The target was a Fis family transcriptional regulator from Paraburkholderia.

Target sequence: MDRSSAIERSLACHLALAACRDGHGNTHLINELMRAVYLGWYLQRAGYGNLPAEQFKIAEYAVENTLAHAHKTGEWRLEPDVISDFEALLCLHDAQLAKARLHEVQDAERQLLNFLKGKSDSPIPGSP

Starting minibinder sequence: GANQEIIRGVLKDLYGITDEQLKEFDKIFDKEEAKLKKILKAKDYGKEEAERITVRKFVKLLERIVKKFQ

Predicted complex (target, then binder):
Amino acid sequence: MDRSSAIERSLACHLALAACRDGHGNTHLINELMRAVYLGWYLQRAGYGNLPAEQFKIAEYAVENTLAHAHKTGEWRLEPDVISDFEALLCLHDAQLAKARLHEVQDAERQLLNFLKGKSDSPIPGSP
Amino acid sequence: GANQEIIRGVLKDLYGITDEQLKEFDKIFDKEEAKLKKILKAKDYGKEEAERITVRKFVKLLERIVKKFQ
């Protein structure tokens, strides 16, 4: 992956988290965070990182709760108590993107696309 | 560059920072980017570490600007 693109992608994700922390989120930013959660999971399954599966599940649940809350209230805000968990996940994802081979990132993106098109349950094990 | 435009867009579109305030952001960005480039050139960081330092610096810069004007 081009180095400029890696920095820009990482910056965009971390800024999305900051905006959603501050109540300035929207559908696009929450979807960006959701993609980072699932890509982080798939890349960890590919051998990059060792964050407990439970932490991916907490982040997934946080995104799902934010979407449900926003549909009811119009407010696109992540709960304050999950922000440090999300920061850790984004830092892991930064390291994954720095180390993973291009084809491994492409495979993870393909798995994410297939999951989003299918009717499968979450690829992340566990329950909310 | 591209990083400046990303941060500028977030400040303007999501945080409502005005065009006048963005002029001050531009000055601060130029100074901080120059400092960062000198630090990265002077110290033998690994390439991945240099990238992480860069992103962290620019996230902190956004937070600084938001706190300054809100």

None of these binders was made or assayed; all structures and binding effects are predictions.

## Candidate 1: V10I

V10I enlarged a valine in binder helix 1 that lay against target L15. The substitution was predicted to be strongly deleterious, and the starting design remained the running best. No reliable binding arrangement emerged, possibly because the site had little room for the extra carbon.

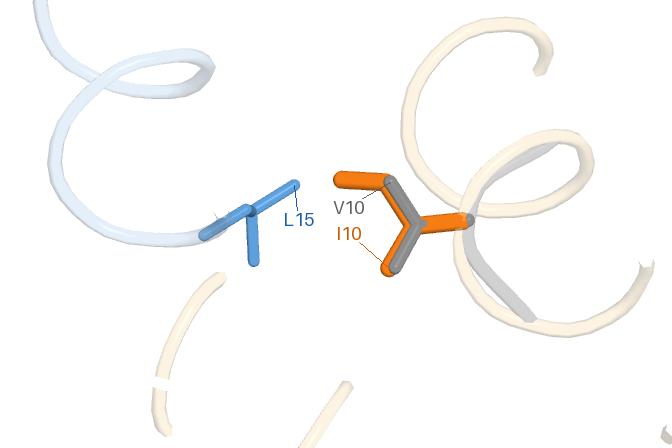
V10I laid onto the earlier design's pose beside target L15, with the old side chain in gray, the new one in orange and the target residue in blue. Each close-up shows one of several predicted models, with close polar atoms joined by dashes; the text goes by what most predictions agree on, which may be fewer bonds.

## Candidate 2: I6L

Binder I6, in helix 1, touched target E8 and L11 before it was changed to leucine. This candidate ranked far better and became the running best. L6 kept only the L11 contact. In helix 3, binder K47 no longer sat near the like-charged target R3, and binder E51 lost its salt bridge to that arginine. Leucine lacks isoleucine's branch at the β-carbon, next to the backbone, and may have fitted the helix better; reduced charge repulsion could also have contributed.

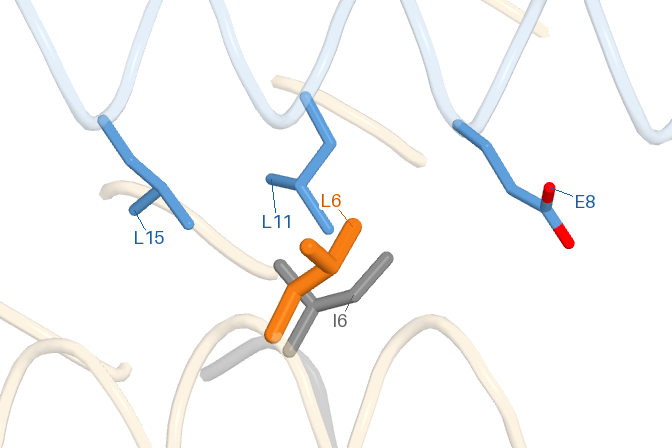
I6L with target E8, L11 and L15.

## Candidate 3: A2Y

A2Y put an aromatic ring near the start of binder helix 1, where alanine had contacted target E8. It was predicted to destabilize the complex greatly and was dropped. Y2 still touched target E8, and binder E48 gained a contact with target K99, so the contacts did not explain the loss.

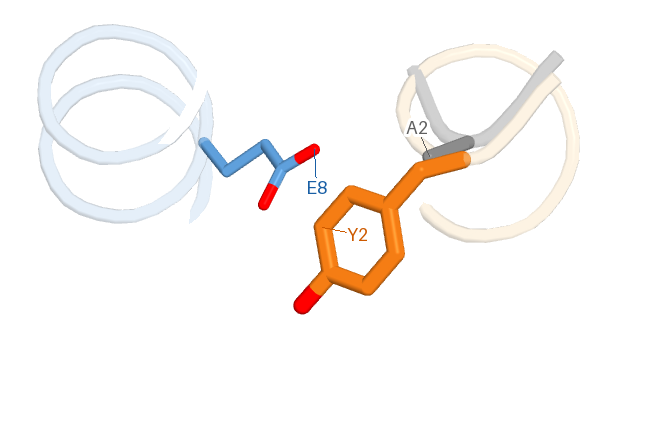
A2Y beside target E8.

## Candidate 4: L6V

L6V shortened the helix 1 leucine that rested on target L11. The candidate ranked far worse than the running best, so L6 stayed. The binder could no longer be placed on the target with confidence. Both valine and isoleucine are β-branched and both fared poorly here, suggesting that leucine's shape mattered beyond its hydrophobicity.

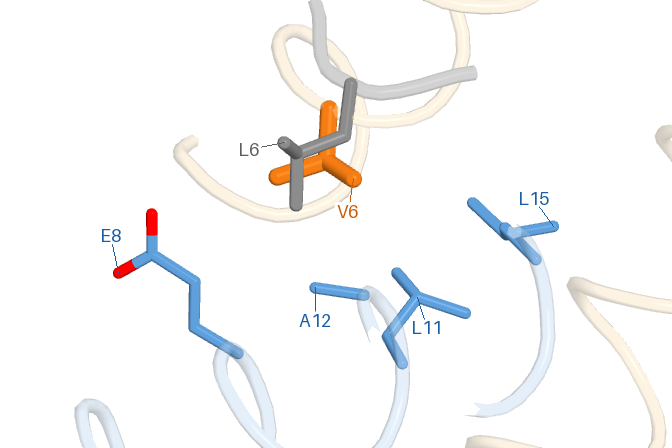
L6V with target E8, L11, A12 and L15.

## Candidate 5: Y15F

Y15F removed the hydroxyl from a helix 1 tyrosine that contacted target A19, D22 and H24 and hydrogen-bonded to target D22 and the A18 backbone. A large destabilization was predicted, and tyrosine was retained. The candidate had no well-defined bound position. Because phenylalanine preserves the ring, the loss pointed to the hydroxyl's hydrogen bonds as a likely anchor.

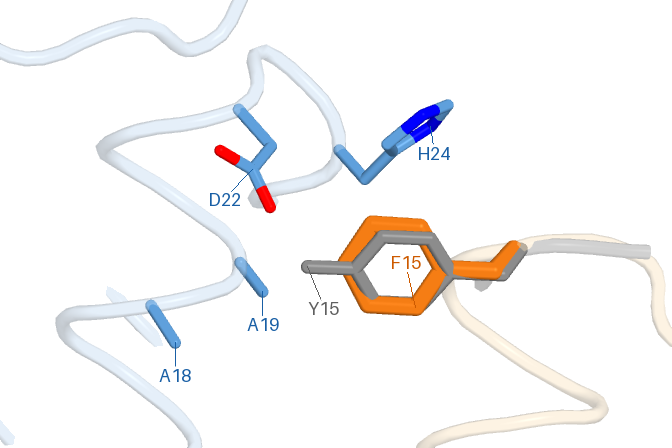
Y15F laid onto the earlier design's pose, with target A18, A19, D22 and H24.

## Candidate 6: A42R

Binder A42, in helix 2, had no persistent contact with the target and was replaced by arginine. The substitution was predicted to be neutral and was not carried forward. R42 found no steady partner either, so the added length and charge probably lay outside the interface.

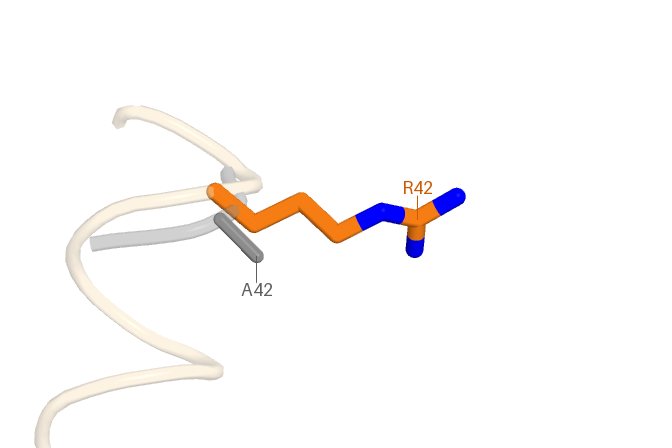
A42R, with no target residue close enough to be drawn.

## Candidate 7: I7H

I7H introduced histidine in binder helix 1, where isoleucine had leaned on target L11. The result ranked far worse and was set aside. Its placement on the target was uncertain. A flat, polar imidazole was probably a poor substitute for an aliphatic side chain against the target's leucine.

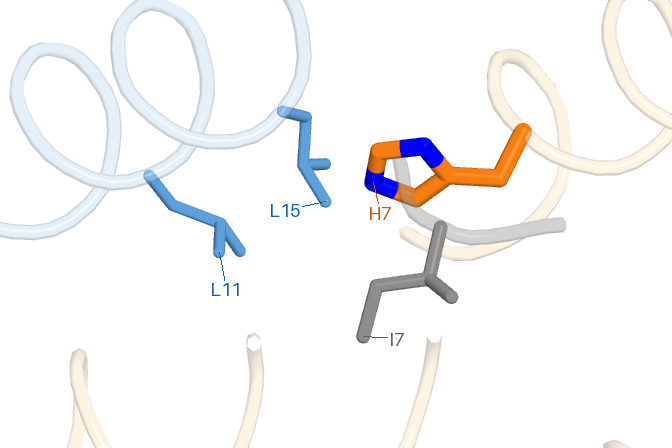
I7H laid onto the earlier design's pose, with target L11 and L15.

## Candidate 8: L14I

L14I altered a helix 1 residue whose backbone hydrogen-bonded to target H24. It was predicted to be highly deleterious, leaving the running best unchanged. I14 touched target H24 and L29, but the hydrogen bond disappeared, and binder Y15 lost its packing against target D22. The β-branch may have displaced the local backbone and the neighboring tyrosine.

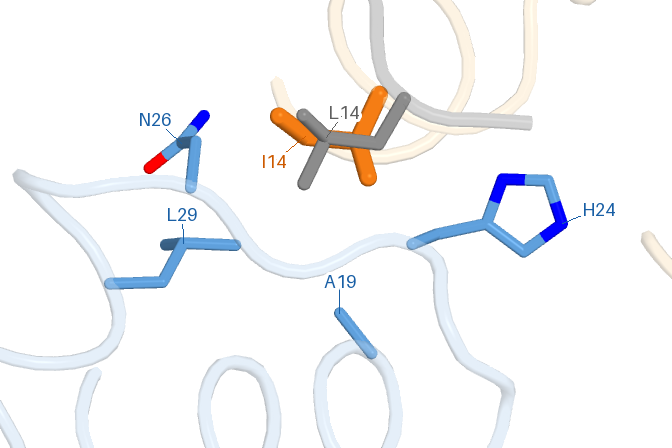
L14I with target A19, H24, N26 and L29.

## Candidate 9: L62F

In binder helix 3, L62 sat against target L15 and was exchanged for phenylalanine. L62F was predicted to stabilize the complex and joined I6L in the running best. F62 maintained the contact with target L15. Along the same helix, K47 gained hydrogen bonds to the backbones of target M1 and A98, E51 reached target A98, and V55 lost contact with target L11 and H14. The larger ring may have covered the hydrophobic surface better while shifting how the helix was seated.

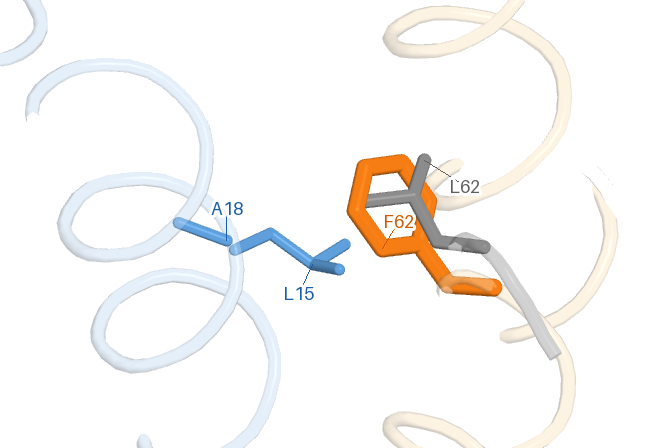
L62F beside target L15 and A18.

## Candidate 10: Y15N

Y15N placed a short amide where the binder's tyrosine had spanned target A19, D22 and H24, with hydrogen bonds to D22 and the A18 backbone. The candidate ranked worse and was not kept. N15 made no lasting target contact, and binder L14 lost its backbone hydrogen bond to target H24. Binder L6 and V10 traded target L15 for E8 and L29, respectively, while binder I7 picked up L15. Together with Y15F, this suggested that the site needed both the ring's reach and its polar tip.

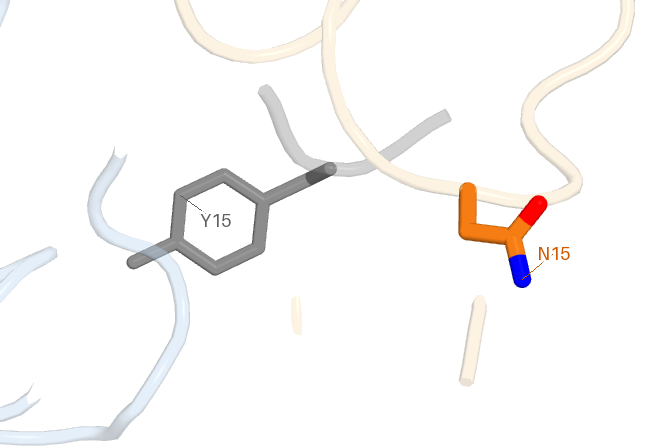
Y15N, with the old binder laid onto the new pose and no target residue near enough to be drawn.

## Candidate 11: E63I

Binder E63, in helix 3, formed a salt bridge with target R21 and was replaced by isoleucine. The predicted effect was deleterious, so glutamate remained. I63 did not engage the target consistently, presumably because a short hydrocarbon side chain offered nothing to the arginine's positive charge.

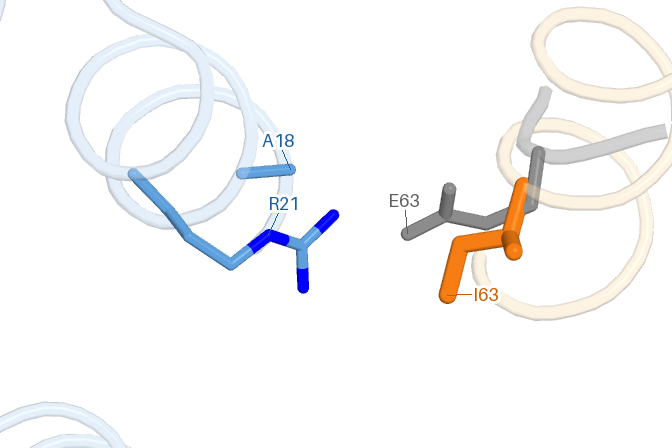
E63I with target A18 and R21.

## Candidate 12: E63Q

E63Q exchanged the same partner of target R21 for an uncharged residue of similar size. This candidate also ranked worse and was discarded. Q63 only grazed target R21, although binder V55 regained contact with target H14. Since neither glutamine nor isoleucine matched glutamate, the negative charge was probably the important feature.

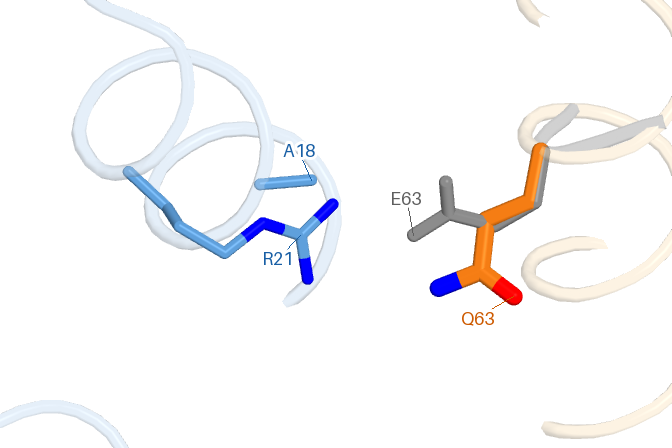
E63Q with target A18 and R21.

## Candidate 13: F58Q

F58Q replaced a helix 3 phenylalanine that abutted target L11. It was predicted to destabilize the complex, and F58 was retained. Q58 made only marginal contact with L11. Binder K47 lost its hydrogen bonds to target M1 and A98, and binder E48 left target A95, while binder E51 regained its salt bridge to target R3. The ring may have both covered the target's leucine and helped position helix 3.

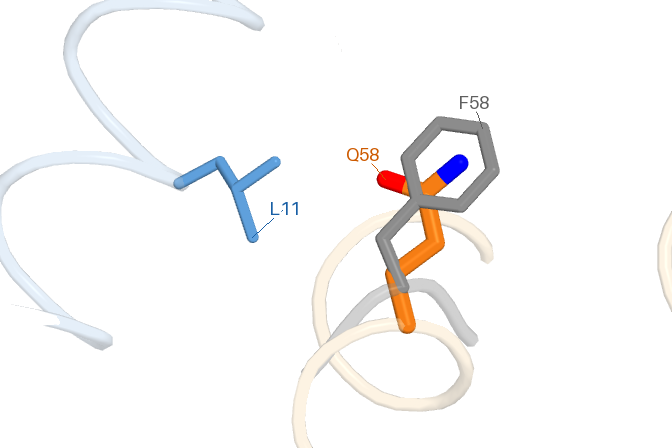
F58Q beside target L11.

## Candidate 14: L14A

L14A trimmed the helix 1 leucine, which in the running best touched target L29 and hydrogen-bonded through its backbone to target H24. The substitution was predicted to be beneficial and was carried forward with I6L/L62F. A14 preserved the hydrogen bond and also nestled against H24. Binder L6 exchanged target A12 and L15 for E8, binder V55 contacted target H14, and binder Y15 lost its bond to the target A18 backbone. A small residue without a β-branch plausibly let this segment settle against the target loop.

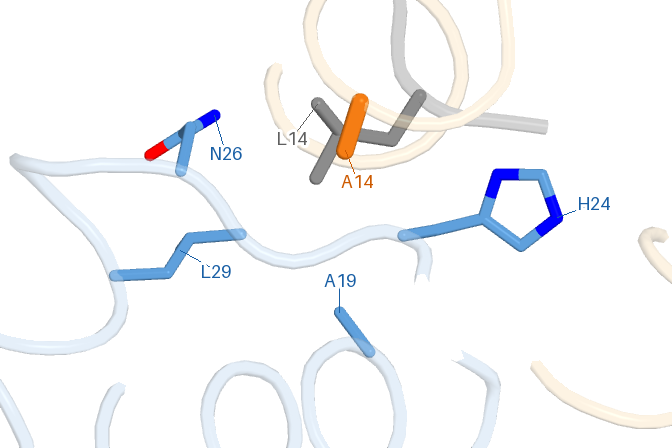
L14A with target A19, H24, N26 and L29.

## Candidate 15: I7M

Binder I7, still in contact with target L11, was changed to methionine. The candidate ranked about level with the running best, which kept isoleucine. M7 reached both target L11 and L15, and binder Y15 gained hydrogen bonds to the backbones of target A18 and A19, without evident benefit. The contrast with histidine suggested that nonpolar character mattered more here than exact shape.

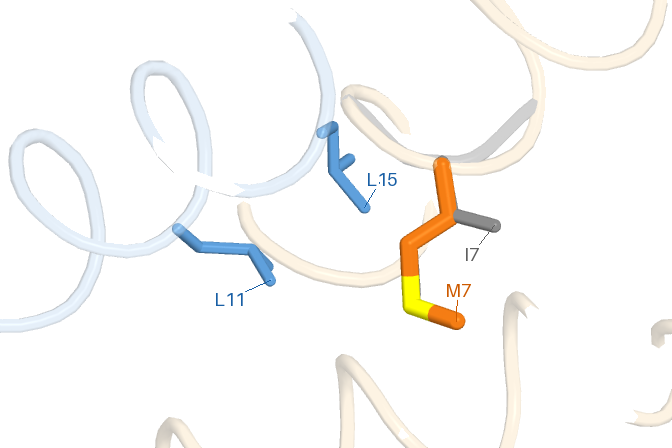
I7M with target L11 and L15.

## Candidate 16: A14N

A14N added an amide at the helix 1 position that touched target H24 and bonded to it through the binder backbone. The prediction was neutral, and alanine stayed. N14 kept both interactions and added a hydrogen bond to the H24 backbone. The cost of stripping water from the amide may have offset that bond. Like alanine and leucine, asparagine has no β-branch, which could explain why it was tolerated where isoleucine was not.

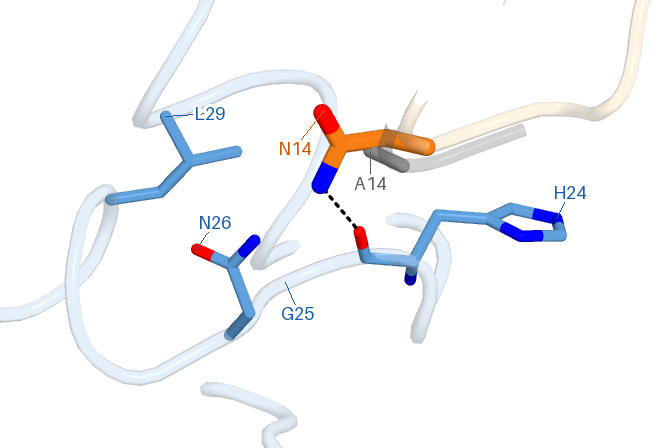
A14N with target H24, G25, N26 and L29.

## Candidate 17: V59L

V59L lengthened a helix 3 side chain that rested against target H14. Predicted stability was essentially unchanged, and the substitution was not adopted. L59 contacted target L11, H14 and L15, and binder Y15 recovered its bond to the target A18 backbone. However, binder V55 lost target H14 and binder F62 lost target A18, so the gains and losses may have cancelled.

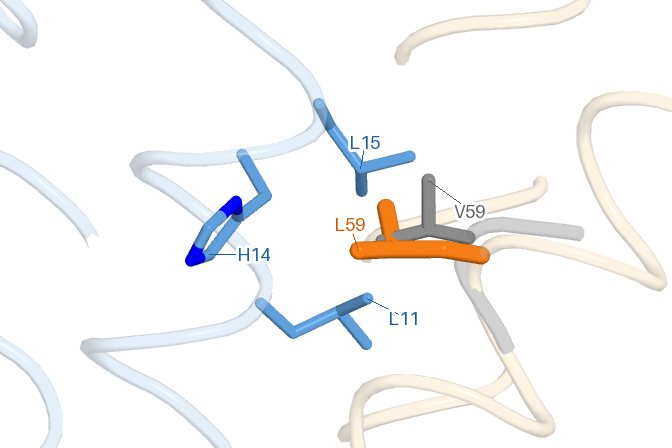
V59L with target L11, H14 and L15.

## Candidate 18: E51Q

E51Q removed the charge from a helix 3 glutamate lying against target R3, I7 and A98. It ranked about the same as the running best and was not retained. Q51 touched target A6, I7 and A98 and hydrogen-bonded to target S10 and the D94 backbone. Unlike E63, binder E51 formed no salt bridge in the running best, which may explain why its charge was dispensable.

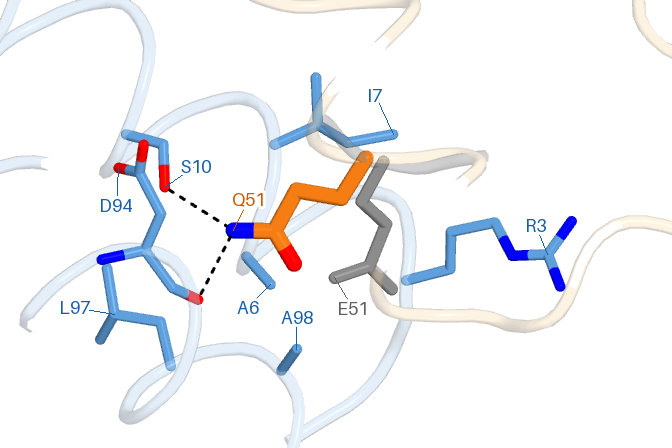
E51Q with target R3, A6, I7, S10, D94, L97 and A98.

## Final design and target preferences

The best design overall was I6L/L14A/L62F, which ranked far better than the start and had a confidently predicted interface.

Final sequence: GANQELIRGVLKDAYGITDEQLKEFDKIFDKEEAKLKKILKAKDYGKEEAERITVRKFVKLFERIVKKFQ

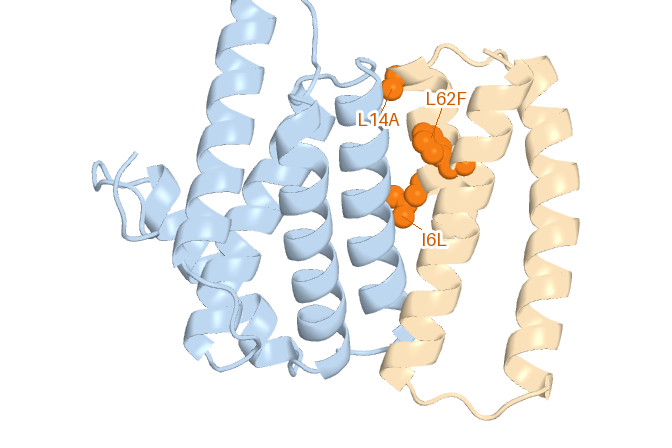
The final complex, with the target in pale blue, the binder in pale orange and the I6L/L14A/L62F side chains as orange spheres.

The predictions favored a binder whose helices 1 and 3 covered target L11 and L15 with well-fitted nonpolar side chains. On the binder, this meant leucine at position 6, isoleucine or methionine at 7, valine at 10 and phenylalanine at 58 and 62. Either valine or leucine served at position 59, beside target H14.

Polar anchors appeared to complete the interface. The predictions favored binder Y15 for its ring and its hydrogen bond to target D22, binder E63 for its salt bridge to target R21, and alanine or asparagine at binder position 14, with the backbone bonded to target H24. At the other end of the site, binder K47 bonded to the backbones of target M1 and A98 and binder E48 paired with target K99, although neither position was varied. Binder positions 42 and 51 tolerated the charge changes tried.

The binder changes to avoid, according to the predictions, were β-branched residues at 6 and 14, added bulk in the form of tyrosine at 2 or isoleucine at 10, polar replacements at 7 and 58, loss of the ring or hydroxyl at 15, and loss of the negative charge at 63. Additional contacts alone did not ensure a better rank.